Student: The target is a membrane-anchored ubiquitin-fold protein from flowering plants (Magnoliopsida): MSAAQDQLEIKFRLIDGTDIGPKSFSAATSVATLKENILAQWPKEKDNGPRTVKDVKLISAGRILENNRTVAECRSPLCDIPGGVTTMHVVVQPPAQEKDKDWWLLTILKLVK

The starting design is a 94-residue minibinder: SEEEESEEEEREEEAVRLYKIMLESLMKRSFRREAEEIKREARKEGKSEKELKRELLRLAIRHMRLNKRLKRAIEQRAFEGKSFDEFMEEHMNQ

The predicted pose of the binder on its target:
């Protein structure tokens, strides 16, 4: 383990499967700063981007990352591959209300007609 | 303490909700992509409309069943300690 400056390559995967990054961050970078980067780099061609840090959830290795933690504090030894790119999943504003429709059943019924 | 256990349970429940959102999006995209492949091959081979619909129906049923199974696995916390991608890779081949 080096005492030198730690840098991580982080890729942010959006809900539609596209990515922001990869981009290099210091291990001392806060999760809130990661979210601010996501806001700033949100693709302009996409509608419904997050407006504030509160609209963004980041998930890494099955855990939701807390804003006031650093990347170092969120790092998992099992998920950190030396020289690799860490993927964090981004979820923006969970649906406020879920409709009671079964998308799959509706799709199947259209095919049976 | 009970307060720490309650906060951890709330985080786990939110993770379950977020994984279900990610799963739903991925499964719909996968279905759409595979359905387009089936349509392209049907046009190329001159398959009847009836045969095409049968193939698409099988695909839709398979995806619906897989989505339901994966939702259950998520509810049982099968994703713990894994990235979403690792979780999906382990369960897509079943």
């Amino acid at each position: 383990m080096s005492a030198a400056q730690d840098q991580l390559e982080i890729k942010f995967r959006l809900i539609d499967g596209t990515d922001i990054g990869p981009k290099s961050f210091s291990a001392a970078t806060s999760v809130a700063t990661l979210k601010e980067n996501i806001l700033a780099q949100w693709p302009k061609e996409k509608d419904n981007g997050p407006r504030t840090v509160k609209d963004v959830k980041l998930i890494s290795a099955g855990r939701i990352l807390e804003n006031n933690r650093t990347v170092a504090e969120c790092r998992s030894p099992l998920c950190d591959i030396p020289g690799g790119v860490t993927t964090m999943h981004v979820v923006v504003q969970p649906p406020a209300q879920e409709k009671d429709k079964d998308w799959w059943l509706l799709t199947i019924l259209k095919l049976v007609k | 303490s009970e307060e720490e256990e309650s906060e951890e349970e709330e985080r786990e429940e939110e993770a379950v909700r977020l994984y279900k959102i990610m799963l739903e999006s991925l499964m719909k995209r996968s279905f759409r992509r595979e359905a387009e492949e089936i349509k392209r091959e049907a046009r190329k081979e001159g398959k009847s409309e009836k045969e095409l619909k049968r193939e698409l129906l099988r695909l839709a049923i398979r995806h619906m069943r897989l989505n339901k199974r994966l939702k259950r696995a998520i509810e049982q916390r099968a994703f713990e300690g894994k990235s979403f991608d690792e979780f999906m890779e382990e369960h897509m081949n079943q």

How does it sit?

Tutor: Every structure and outcome here is a computed prediction, with no binding measurements behind it. The binder's first helix lays Leu18 and Met22 across a largely hydrophobic patch that includes target Ile59, Ile64, His89 and Val91. Its Ser25 and Arg29 hydrogen-bond to the backbone of the target's Ile15–Asp16 loop. The binder's first and second helices together hold a target helix bearing Trp103, Trp104, Ile108 and Leu111, while the third brings Phe84 against target His89.

Student: What does Lys28→Leu + Phe79→Asn do to the binder?

Tutor: The mutant ranks far lower. Lys28, in the first helix, originally rests on target Trp103, and loop residue Phe79 grazes target Gly62. With both replaced, the binder cannot be placed reliably, so there are no new contacts to interpret.

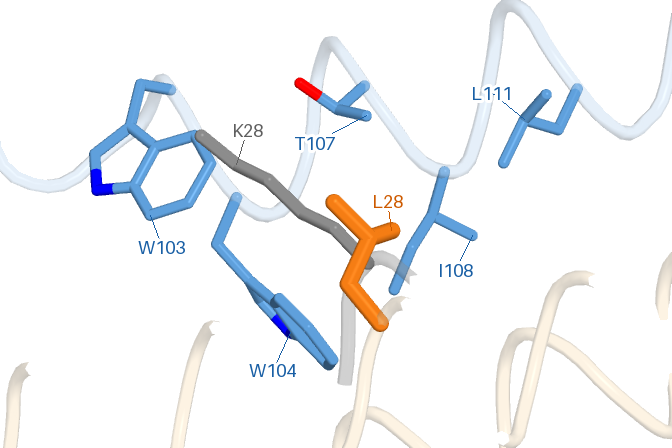
Lys28→Leu near target Trp103 and Trp104, with the old side chain gray, the new one orange and target residues blue. Throughout, dashed lines are the polar contacts of just the one model drawn; the text counts only contacts that most of the models share.

Student: And Ser25→Ala + Lys53→Arg?

Tutor: The ranking is essentially unchanged. Ala25 still touches target Ile15 but lacks the hydroxyl that bonded to its backbone. In the second helix, Arg53 gains a hydrogen bond to the backbone of target Lys110 and leans on Lys113. Loss and gain may cancel, and the starting design remains the current lead.

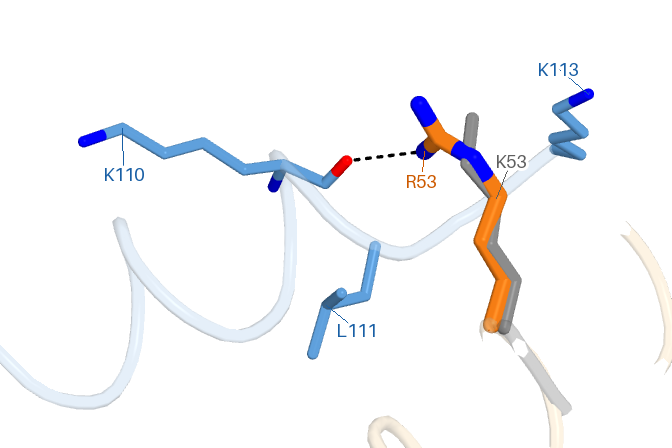
Lys53→Arg beside target Lys110, Leu111 and Lys113.

Student: How about Arg32→Phe + Ala60→Val?

Tutor: It ranks about level. Arg32 brushes target Trp103, whereas Phe32 finds no lasting partner. Val60, bulkier than alanine, settles against target Ile108, but binder Ile61 loses that residue and binder Leu57 loses target Leu111. Hydrophobic contact seems merely redistributed.

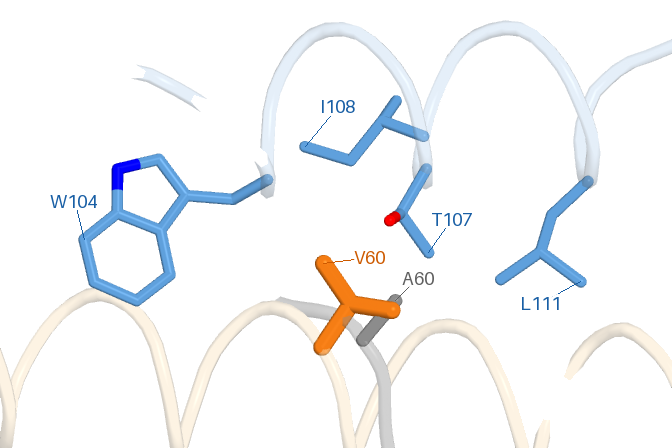
Ala60→Val with target Trp104, Thr107, Ile108 and Leu111.

Student: What happens with Tyr19→Phe + Arg29→Tyr?

Tutor: The modelled interface deteriorates. Either ring at position 19 meets target Gly62. Tyr29 lies against target Ile15 and Asp16 without arginine's hydrogen bonds to their backbone, and binder Ser25 loses its bond too. That loop may need hydrogen-bond donors in the right places, though the mutations aren't separated.

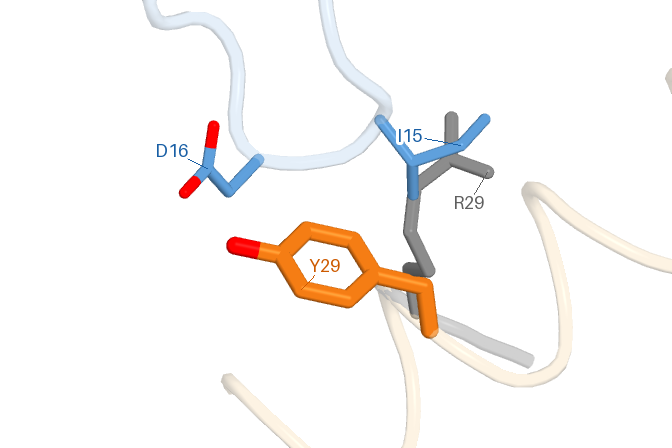
Arg29→Tyr by target Ile15 and Asp16, with the old binder overlaid on the new pose.

Student: And Lys53→Arg + Phe79→Leu?

Tutor: This pair ranks lower. Arg53 sits more snugly than lysine against target Leu111 and Lys113, position 79 still skims target Gly62, and binder Lys28 gains a salt bridge to target Asp100. These contacts don't explain the decline.

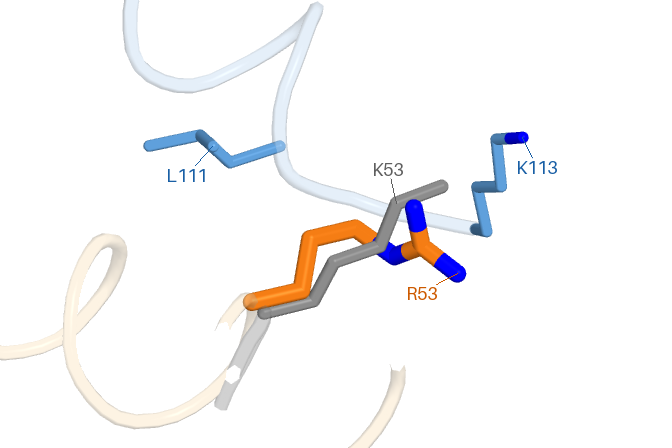
Lys53→Arg next to target Leu111 and Lys113.

Student: What about Lys28→Ile + Asp85→Ser?

Tutor: The modelled interface deteriorates sharply, leaving no trustworthy placement. The mutations remove the lysine lying on target Trp103 and the third-helix aspartate that pairs with target Arg13. Both mutants with a branched hydrophobic residue at 28 fare badly, suggesting that a long, positive side chain matters there, but each carries another mutation.

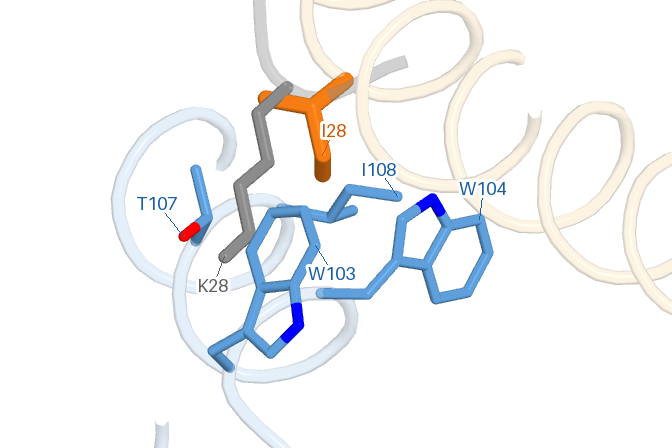
Lys28→Ile with target Trp103, Trp104, Thr107 and Ile108.

Student: How does Leu18→Met + Phe79→Tyr fare?

Tutor: Much like the current lead. Flexible, nonpolar methionine occupies leucine's place among target Lys57, Ile59, Ile64 and Val91, and Tyr79 stays as marginal to target Gly62 as phenylalanine. Both look like conservative swaps.

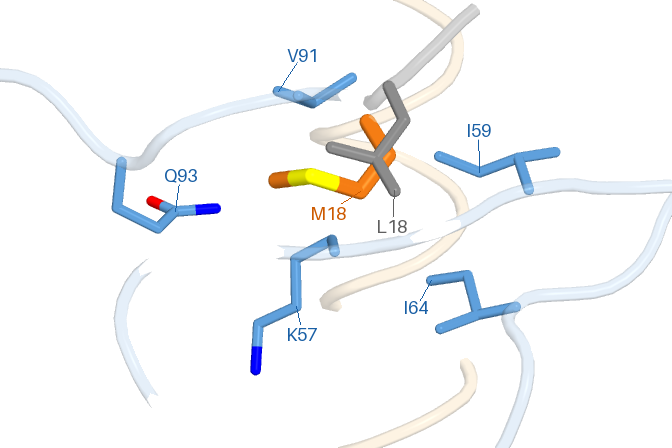
Leu18→Met among target Lys57, Ile59, Ile64 and Val91.

Student: And Ser83→Val + Phe84→Thr?

Tutor: That mutant ranks lower. Loop position 83 shifts its faint contact from target Ala61 to Gly62, while Thr84 meets target Ala61 instead of His89. Elsewhere, binder Met22 loses target Ile15, and binder Arg29 its backbone bond to target Asp16. Removing the large ring may unsettle how the binder sits, although Val83 could contribute.

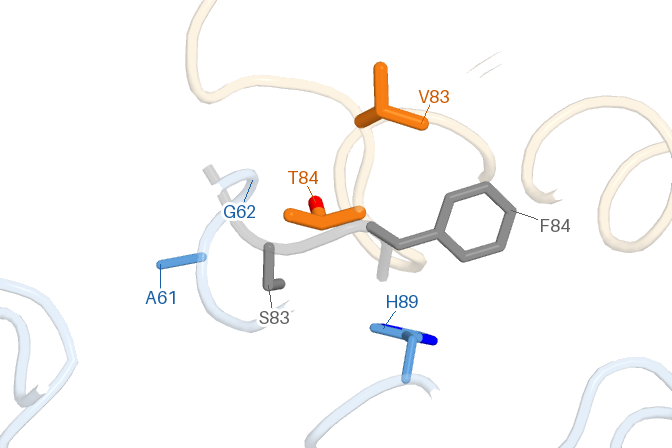
Ser83→Val + Phe84→Thr near target Ala61, Gly62 and His89.

Student: What comes of Met22→Tyr + Arg29→Tyr?

Tutor: The modelled interface deteriorates. Tyr22 keeps methionine's partners, adds target Ile59 and hydrogen-bonds to His89, but binder Leu18 loses target Ile59 and Val91, perhaps through crowding. As in the earlier Tyr29 mutant, binder positions 25 and 29 stop bonding to the target loop's backbone, a plausible shared cause.

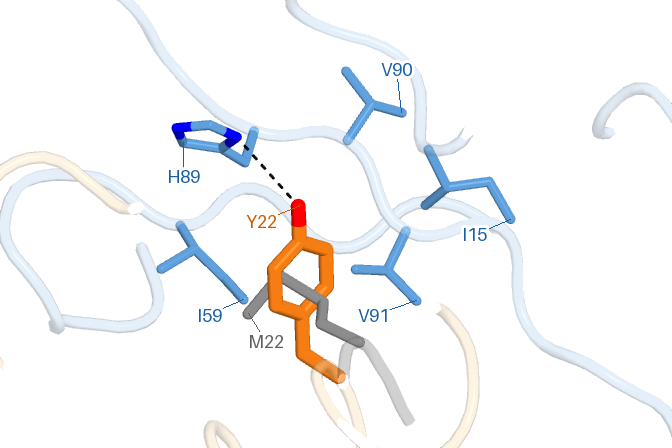
Met22→Tyr among target Ile15, Ile59, His89 and Val91.

Student: How about Lys28→Arg + Asn67→Met?

Tutor: It ranks higher and becomes the current lead. Arg28 keeps target Trp103 and adds a salt bridge to Asp100, while Met67, in the second helix, touches target Trp104 more lightly than asparagine. Binder Lys39 also engages target Leu111 as binder Leu57 lets go. Arginine's flat, charged tip suits a site with both an aromatic ring and a carboxylate, which may explain the gain, but neither mutation appears alone.

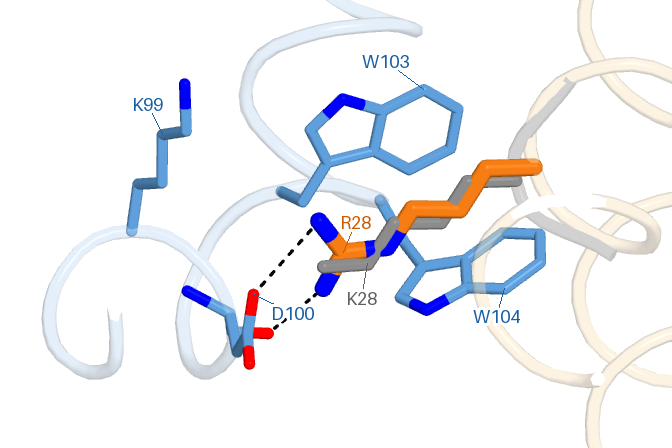
Lys28→Arg by target Asp100, Trp103 and Trp104, with the old binder overlaid on the new pose.

Student: And Ala15→Leu?

Tutor: The modelled interface improves, so Leu15 joins the current lead. Alanine, in the first helix, scarcely reaches target Gly62 and Ile64. Leucine nestles against both and against target Ile59, although binder Tyr19 loses Gly62. The larger nonpolar side chain probably fills spare room beside the hydrophobic patch.

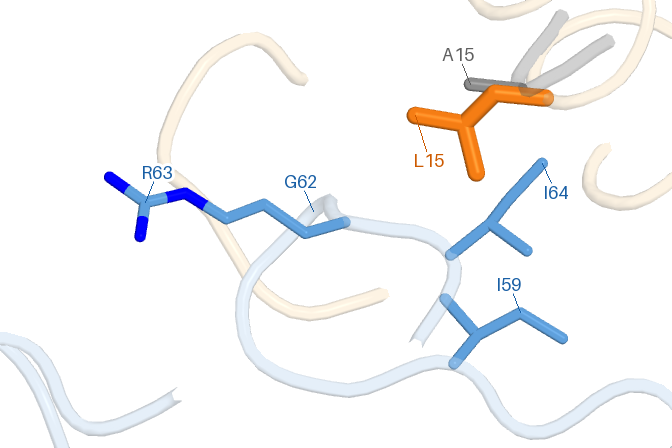
Ala15→Leu with target Ile59, Gly62 and Ile64.

Student: What does Gly81→Leu do?

Tutor: The ranking hardly moves. This binder loop position grazes target Ala61, and leucine adds only a glancing touch on target Leu78, apparently burying too little to matter.

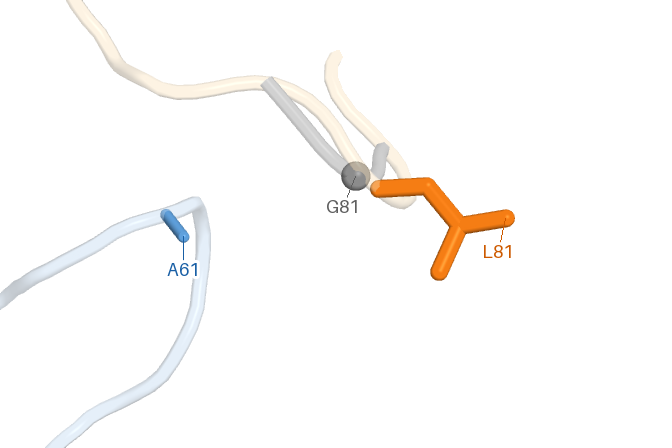
Gly81→Leu near target Ala61.

Student: What about Met64→Tyr + Phe84→Trp?

Tutor: The mutant ranks higher, and both mutations are carried forward. In the second helix, Tyr64 spans target Trp104 and Ile108, where methionine by now holds only Trp104. Trp84 keeps target His89. Binder Ile21 and Glu24 gain hydrogen bonds to target Gln97 and Trp104 respectively, though some contacts go, including binder Phe31's with target Ile108. Broader rings may seat the helices better, but their separate contributions are unknown.

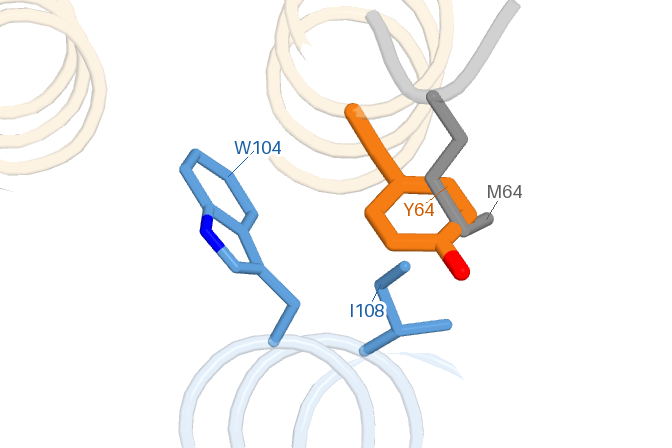
Met64→Tyr beside target Trp104 and Ile108.

Student: And Lys20→Ala + Phe79→Glu?

Tutor: It ranks lower than the current lead. Neither position has a stable target contact before or after, and binder Ser83 even gains target Ala61, so the contacts offer no explanation.

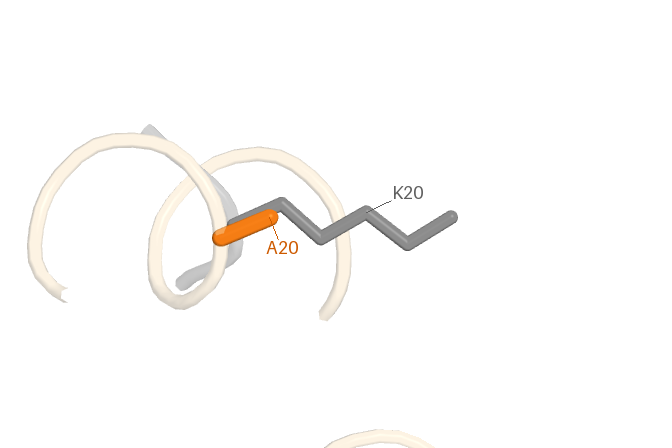
Lys20→Ala, with no target residue near enough to draw.

Student: What happens with Lys53→Arg alone?

Tutor: The modelled interface holds steady. Lysine sits near the like charge of target Lys113, whereas arginine lies along target Leu111 and Lys113 and bonds to the latter's backbone. The added contacts bring no evident benefit, which also hints that Leu79 is the liability in that earlier pairing.

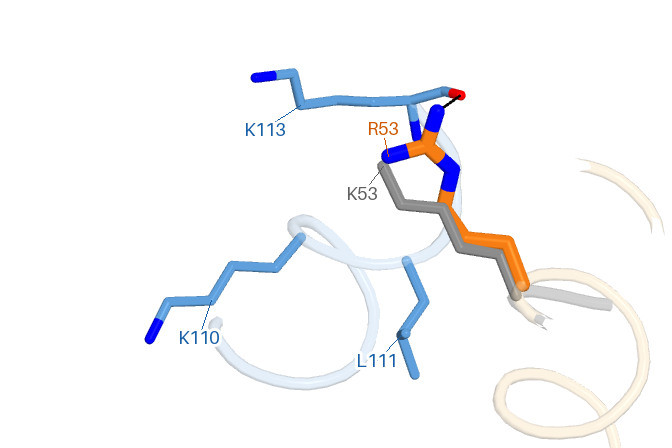
Lys53→Arg with target Lys110, Leu111 and Lys113.

Student: And Ala60→Leu?

Tutor: It ranks about the same. Leucine presses on target Trp104, Thr107, Ile108 and Leu111, a surface alanine hardly reaches. However, binder Ile21 and Glu24 lose target Gln97, and binder Phe31 loses target Trp104. As with valine, bulk here seems to trade one contact for another.

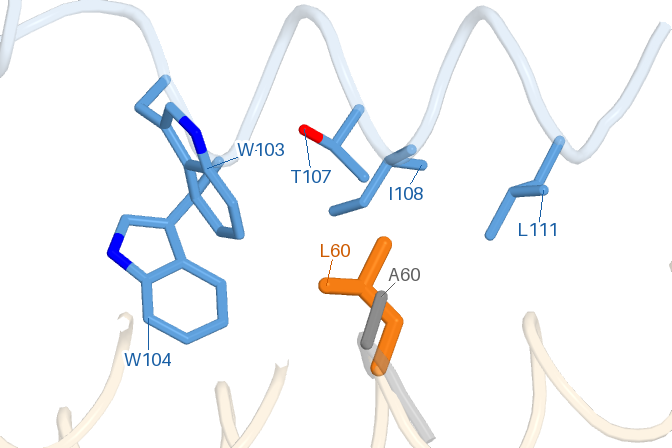
Ala60→Leu among target Trp104, Thr107, Ile108 and Leu111.

Student: Which design is best overall?

Tutor: The one carrying Ala15→Leu + Lys28→Arg + Met64→Tyr + Asn67→Met + Phe84→Trp. It ranks far higher than the start, and its interface is confidently predicted: SEEEESEEEEREEELVRLYKIMLESLMRRSFRREAEEIKREARKEGKSEKELKRELLRLAIRHYRLMKRLKRAIEQRAFEGKSWDEFMEEHMNQ

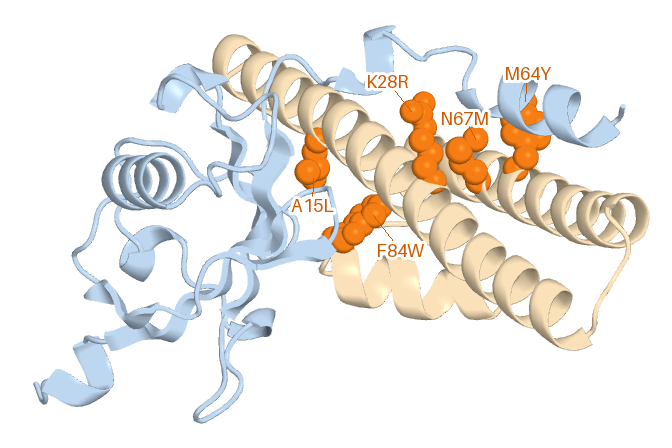
The whole final complex, with the target pale blue, the binder pale orange and side chains differing from the start as orange spheres.

Student: So what does this target want from a binder?

Tutor: The predictions favor covering both its hydrophobic patch and its tryptophan-bearing helix. For the patch, that means leucine at binder position 15, leucine or methionine at 18, methionine at 22, and an aromatic ring at 84 against target His89. For the helix, they favor binder Phe31 and Tyr64 around target Trp104, with a long, positive residue at 28 reaching target Asp100 and Trp103. Binder Arg29, assisted by Ser25, supplies hydrogen bonds to the target's Ile15–Asp16 backbone.

They disfavor mutants with branched hydrophobic residues at binder position 28, tyrosine at 29, threonine at 84 or a nonaromatic residue at 79, although all those warnings rest on paired mutations. Larger side chains at 53, 60 or 81 add contact without a predicted gain.